# Mutations in a minibinder against a YceI family protein

The target is a YceI family protein from Myxococcota.

Target sequence: MDTLTDGTIHVFTFKEGLLSKVAHDLRLSLSRFEIRLDGDAVEATLWPASLAVDGAVENGRLRPDGVSGKDKNDIHGNATGPKILDVARHPTVEFRGARRGDRVEGTLRLAGREAPLAFPVTEADGRAAGSFELVPSRWGIKPFKALMGAIRLQDRVQVVFDVALPG

Starting binder sequence: DLQAIKRAFIEHTGDEAEELMEGLRFWIRQSRHMLEQLPPGSQRARDIREIAQVFEEALAVLEARAQ

Predicted complex (target, then binder):
Amino acid sequence: MDTLTDGTIHVFTFKEGLLSKVAHDLRLSLSRFEIRLDGDAVEATLWPASLAVDGAVENGRLRPDGVSGKDKNDIHGNATGPKILDVARHPTVEFRGARRGDRVEGTLRLAGREAPLAFPVTEADGRAAGSFELVPSRWGIKPFKALMGAIRLQDRVQVVFDVALPG
Amino acid sequence: DLQAIKRAFIEHTGDEAEELMEGLRFWIRQSRHMLEQLPPGSQRARDIREIAQVFEEALAVLEARAQ
Repeated sequence: MDTLTDGTIHVFTFKEGLLSKVAHDLRLSLSRFEIRLDGDAVEATLWPASLAVDGAVENGRLRPDGVSGKDKNDIHGNATGPKILDVARHPTVEFRGARRGDRVEGTLRLAGREAPLAFPVTEADGRAAGSFELVPSRWGIKPFKALMGAIRLQDRVQVVFDVALPG
Repeated sequence: DLQAIKRAFIEHTGDEAEELMEGLRFWIRQSRHMLEQLPPGSQRARDIREIAQVFEEALAVLEARAQ
């Protein structure tokens, strides 16, 4: 069994709404995770408290200074708080599944609920990488909204991972 | 219509108004930060400034009522 802890997991959020011109698309990084491989079996534990706001995404590029340090802290507090990820009650995100060729299929437990999750994976140059969409409402997470819904996040996030394989 | 949106904001009372005021303060701060990074004459800066002014005006009305 191999345990993978080195690499990147990025989460992208997407704004919408009538007044969304004053909002950002965001990139966050999840810095603490354990991916456990045993044959075709794939398990993972991720710690949502380790999410950090990297910055705004504009025209496909990260702008780290596009979000102030204070706003990064406020976003982190809201994301990990009781209305969204509720880390105090759900300190880990858990995945159990199996790899079948170039795909991984399984079940994700997020914010206390389980739902199916499948995604492609590419192995190259000693790394495993992939990209997939989550629909937070499938795990009972209500899409964020502010100012009477004039500013919202879309009910989707994009997850992009690139992790070092052993050896 | 931004003035229609402003009117909708200022119709709030009680706990909803307090939550709205907290939201307005956050979005005003973020708008100002964005404006610091944009060319002042750009269309994007004008759009953001126009929206932020609506937030500031609504917040002032709500704050005056809360005192």

All structures are computed, and each mutation's effect is inferred from the predicted interface rather than measured.

## Round 1: Phe55 to Leu

Mutating Phe55 to Leu in the binder's third helix improves predicted binding, and Leu55 enters the baseline. The phenylalanine lies against target Leu19, Val22 and Leu147, whereas leucine reaches only Leu147. Since this position loses contacts, the gain may come from a smaller hydrophobic side chain fitting more comfortably.

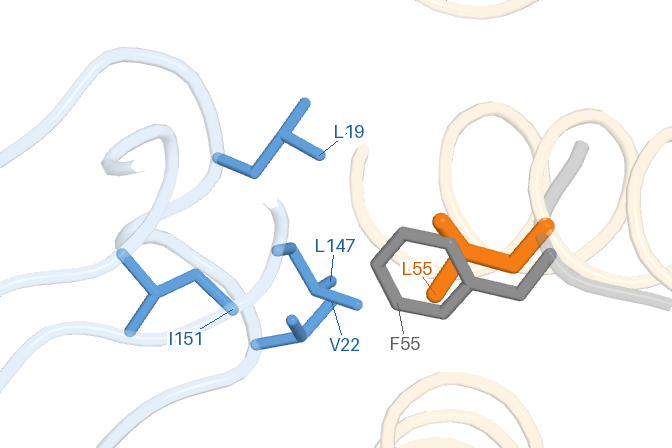
Phe55 to Leu, with the old side chain in gray, the new one in orange, and target Leu19, Val22, Leu147 and Ile151 in blue. Throughout, dashed lines are the polar contacts of just the one model drawn; the text follows the consensus of the predictions, so the two can differ.

## Round 2: Gln30 to Ile

Gln30 to Ile, in the second helix, leaves predicted binding about the same, so the baseline stands. Glutamine hydrogen-bonds to the backbone of target Val22 and rests against His24. Isoleucine gives up both and meets target Asp71, which binder Phe26 stops touching. The contacts do not explain why these losses are tolerated.

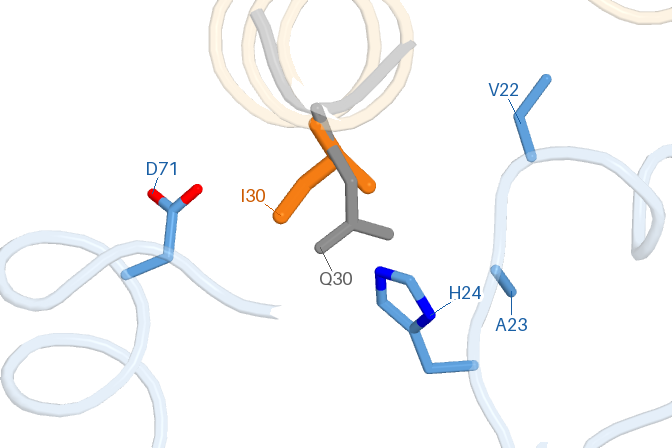
Gln30 to Ile beside target Val22, Ala23, His24 and Asp71.

## Round 3: Ile51 to Met

With Ile51 to Met in the third helix, the design ranks lower. Methionine keeps isoleucine's contacts with target Leu19 and Val22 and adds Lys21, while binder Ala8 parts from target Met148. A long, flexible chain may suit this spot less well than the compact isoleucine, which stays.

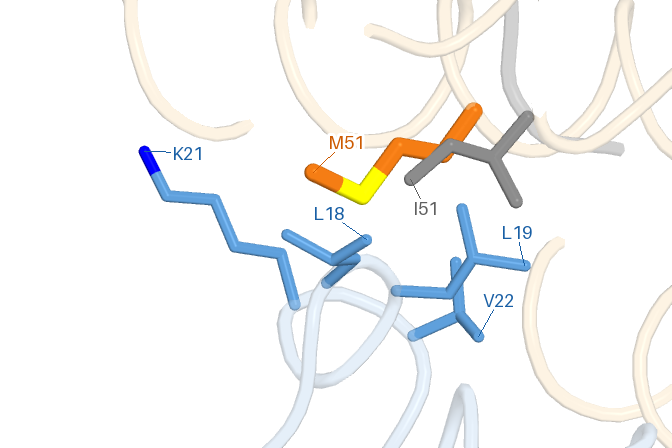
Ile51 to Met with target Leu18, Leu19, Lys21 and Val22.

## Round 4: Ala8 to Ile

The predicted effect of Ala8 to Ile, in the first helix, is neutral, and the mutation is set aside. Alanine sits against target Met148, but the larger isoleucine only grazes it. The added hydrophobic bulk apparently finds no useful surface to cover.

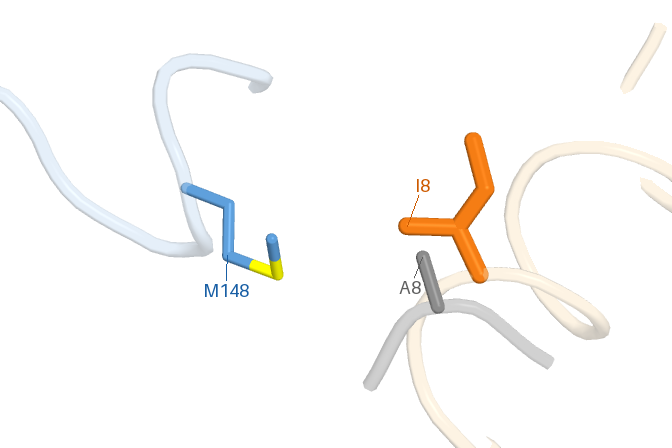
Ala8 to Ile near target Met148.

## Round 5: Arg44 to Lys

Arg44 to Lys, in the third helix, ranks about level with the baseline and is not kept. Either side chain forms a salt bridge with target Glu58, suggesting that both forms of positive charge serve here. A salt bridge also appears between binder Glu19 and target Lys83, without evident benefit.

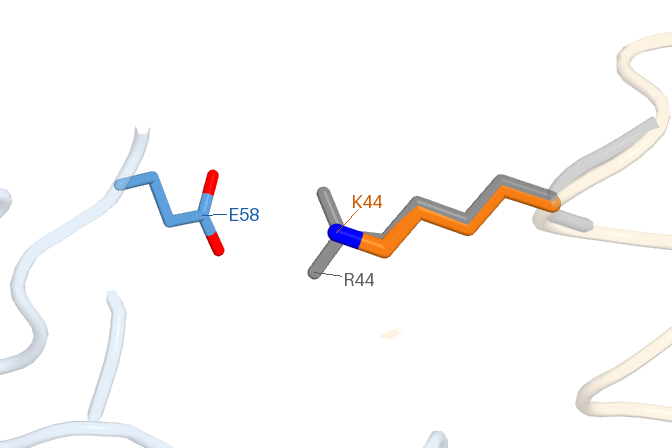
Arg44 to Lys opposite target Glu58.

## Round 6: Leu20 to His

Changing Leu20 to His in the second helix weakens predicted binding, so leucine remains. Leucine covers target Leu147, while the more polar histidine finds no consistent partner. Binder Ala8 also loses target Met148, and binder Phe9 loses target Leu19. The mutation probably loosens the surrounding hydrophobic patch.

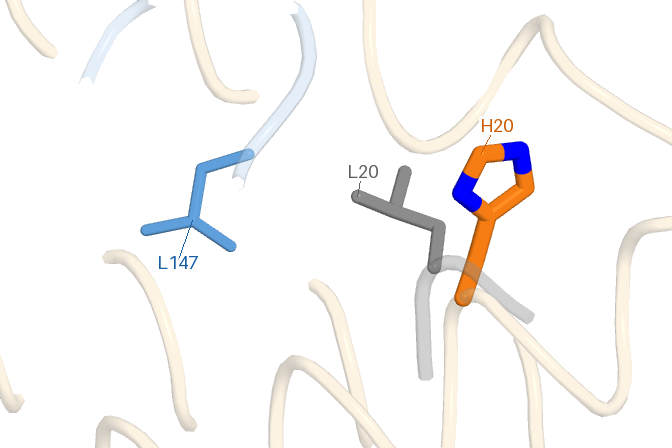
Leu20 to His alongside target Leu147.

## Round 7: Ala8 to Arg

After Ala8 to Arg, predicted binding is essentially unchanged, and the baseline keeps alanine. Arginine touches target Met148, as alanine does. With both a branched hydrophobic residue and a long charged one tolerated, this first-helix position seems to matter little.

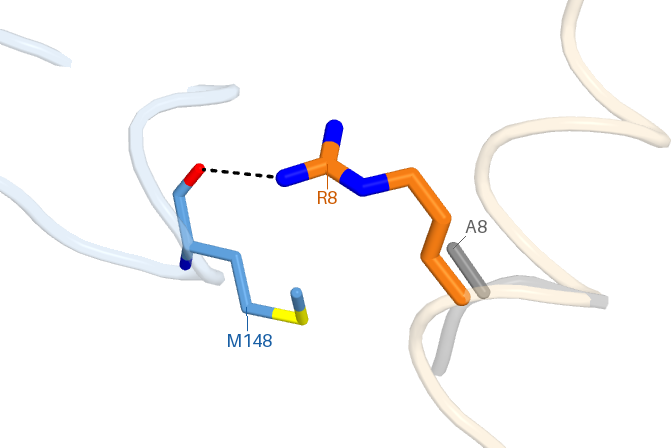
Ala8 to Arg near target Met148.

## Round 8: Gln30 to Leu

Gln30 to Leu has a negative predicted effect and is dropped. Leucine keeps the contact with target His24 and adds Asp71, but cannot hydrogen-bond to the Val22 backbone. Isoleucine loses that bond without penalty, so its absence is not the whole explanation. Leucine's shape may sit less easily among these polar groups.

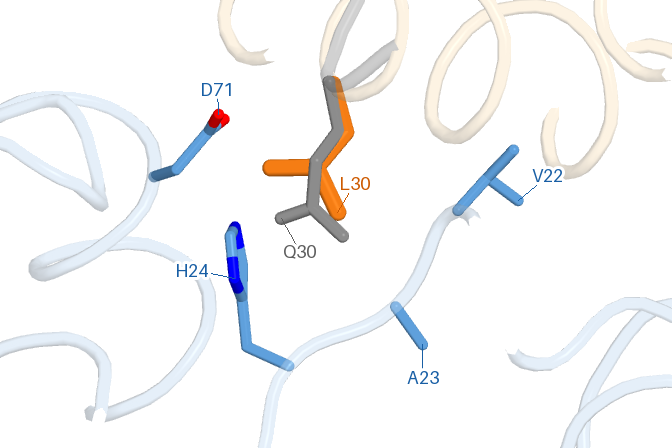
Gln30 to Leu with target Val22, Ala23, His24 and Asp71.

## Round 9: Met34 to Ser

Met34 to Ser, in the second helix, makes no clear difference to predicted binding and is not adopted. Methionine lies across target Val22 and His24, whereas serine just brushes His24. Binder Gln30 trades its Val22 hydrogen bond and His24 contact for target Asp71, and binder Trp27 loses target Phe144. Binder His33 gains target Gly66, so the rearrangement may offset the losses.

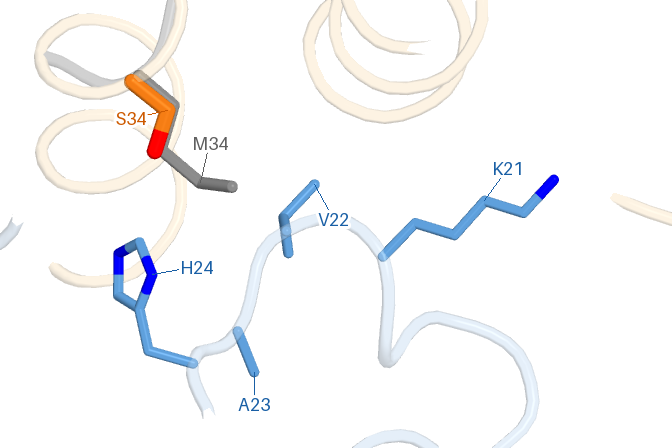
Met34 to Ser beside target Lys21, Val22, Ala23 and His24.

## Round 10: Met34 to Val

Mutating Met34 to Val reduces predicted binding, and methionine stays. Valine only skims target Val22 and His24. Binder Arg44 and Ile48 pick up contacts with target Lys21, but binder Ala8 and Phe26 lose target Met148 and Asp71, respectively. Because the smaller serine is tolerated, valine's branching near the backbone, often unfavorable in helices, is a likelier cause than lost bulk.

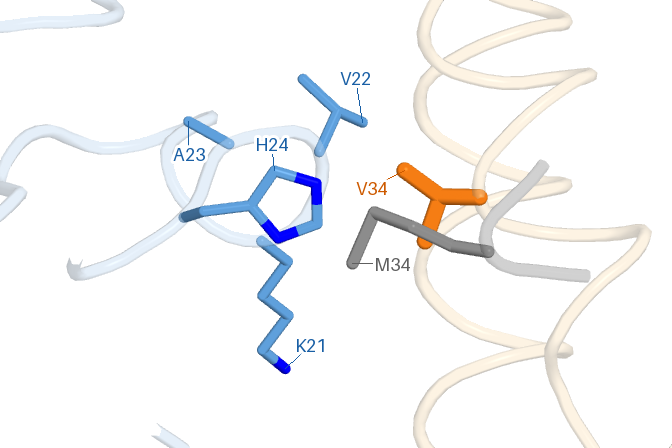
Met34 to Val beside target Lys21, Val22, Ala23 and His24.

## Round 11: Ser31 to Trp

With Ser31 to Trp in the second helix, predicted binding is far weaker, and serine is retained. Both residues touch target Val22, but with tryptophan present, binder Trp27 no longer does. Binder Ala8 and Phe9 also lose target Met148 and Leu19, respectively, although binder Leu20 gains Met148. The bulky indole probably crowds a closely fitted part of the interface.

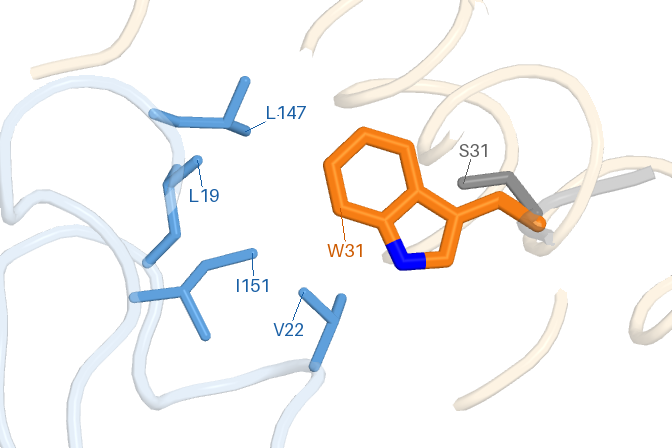
Ser31 to Trp, with the old binder laid onto the new pose, near target Leu19, Val22, Leu147 and Ile151.

## Round 12: His12 to Gln

His12 to Gln, in the loop after the first helix, ranks higher and joins Leu55 in the baseline. Glutamine rests against target Met148 as histidine does, while Met148 gains binder Leu20 and loses binder Ala8. The flexible amide side chain may let that methionine settle against a larger hydrophobic partner.

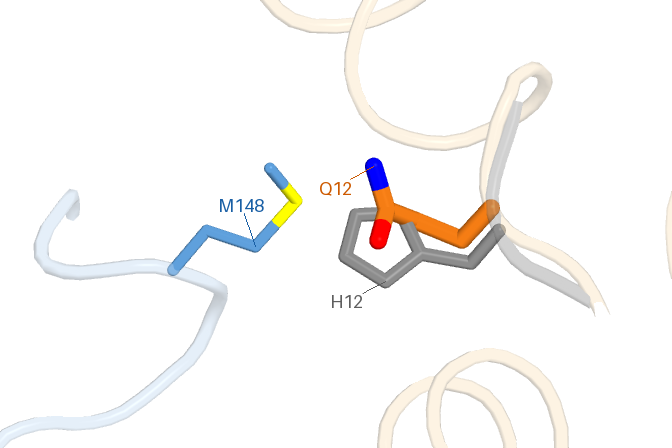
His12 to Gln next to target Met148.

## Round 13: Phe9 to Met

Phe9 to Met, in the first helix, has no appreciable predicted effect, so the baseline holds. The ring spans target Leu19, Leu147 and Met148, while methionine keeps only Met148. Binder Ile5 gains target Ala150, and binder Ala8 replaces Leu20 against Met148. These shifts may compensate for the narrower coverage.

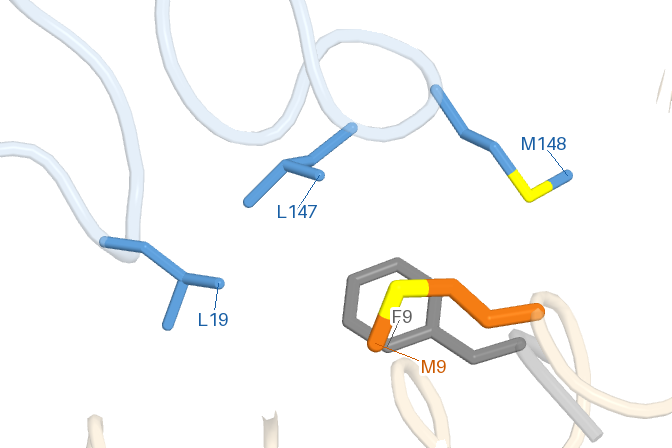
Phe9 to Met with target Leu19, Leu147 and Met148.

## Round 14: Ile51 to Tyr

The predicted effect of Ile51 to Tyr is negative, leaving isoleucine in place. Like methionine, tyrosine adds target Lys21 to the existing Leu19 and Val22 contacts, and here binder Ile48 loses Val22. Both results suggest that a compact fit matters more than reach at this position.

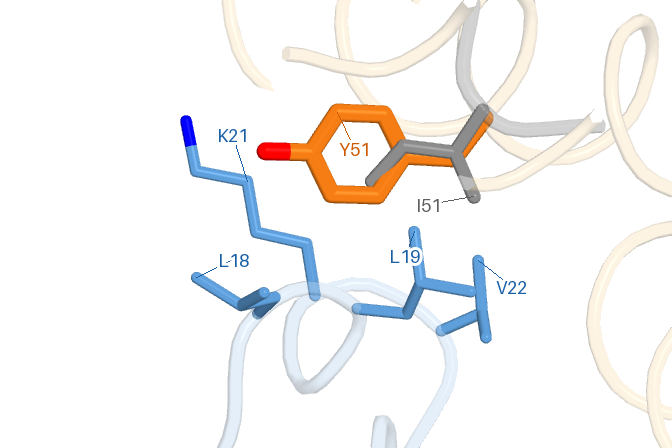
Ile51 to Tyr with target Leu18, Leu19, Lys21 and Val22.

## Round 15: Leu55 to Ala

Leu55 to Ala ranks lower and is not carried forward. Alanine loses leucine's contact with target Leu147 and makes no lasting replacement. Target Arg63 gains a hydrogen bond from binder Gln37 but also lies near the like-charged binder Arg44. Taken with round 1, this points to a preference for a medium-sized hydrophobic residue.

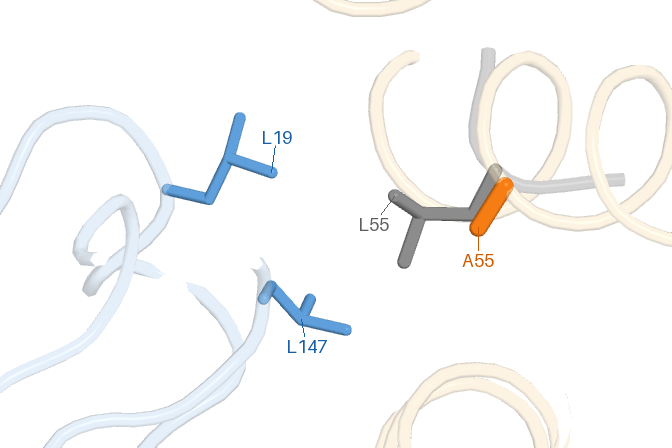
Leu55 to Ala near target Leu19 and Leu147.

## Round 16: Trp27 to Tyr

Changing Trp27 to Tyr in the second helix strengthens predicted binding, and the mutation is kept. Tyrosine preserves the contacts with target Val22, Ala23, Ala146, Leu147 and Ile151, giving up Phe144. Binder Phe26 gains target Ile75, while binder Ser31 loses Val22. The smaller ring may let the helix seat better while still bridging the same target loops.

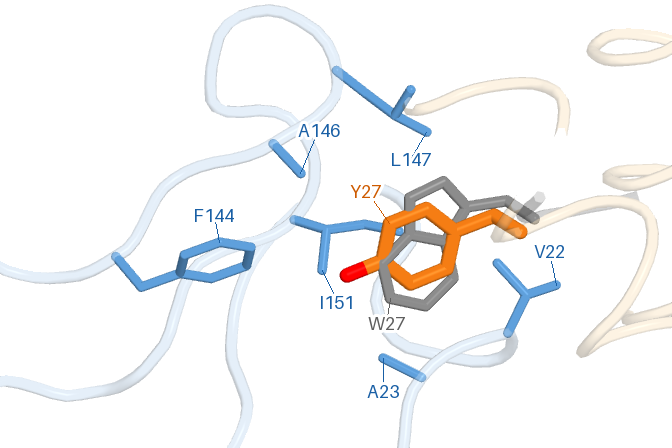
Trp27 to Tyr among target Val22, Ala23, Phe144, Ala146, Leu147 and Ile151.

## The final design and what the target favors

The best design carries His12 to Gln, Trp27 to Tyr and Phe55 to Leu. It ranks far higher than the start, and its interface is predicted with confidence.

Final binder sequence: DLQAIKRAFIEQTGDEAEELMEGLRFYIRQSRHMLEQLPPGSQRARDIREIAQVLEEALAVLEARAQ

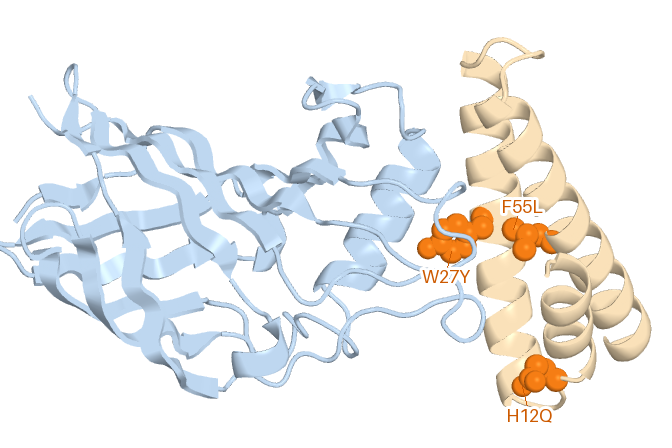
The final complex, with the target in pale blue, the binder in pale orange, and side chains that differ from the start as orange spheres.

The predictions favor well-fitted hydrophobic cover for the target loops bearing Leu19, Val22, Leu147 and Met148. On the binder, that means tyrosine over tryptophan at 27 and medium-sized aliphatic side chains at Leu20, Ile51 and Leu55. Binder Ile5, Phe9, Leu24, Met34 and Ile48 complete this surface, and glutamine is preferred to histidine at 12.

Polar contacts border the modelled patch. Binder Glu19 pairs with target Lys83, Arg29 with target Asp71 and Asp74, Arg44 with target Glu58, and Asp47 with target Lys21. Binder Gln30, His33 and Gln37 hydrogen-bond to the target backbone. Of these positions, only 30 and 44 are varied, and they tolerate isoleucine and lysine, respectively.

The predictions most strongly disfavor the bulk of tryptophan at binder position 31. They also argue against histidine at 20, leucine at 30, valine at 34, methionine or tyrosine at 51, and alanine at 55. Overall, they favor suitable size and shape over side chains that simply touch more of the target.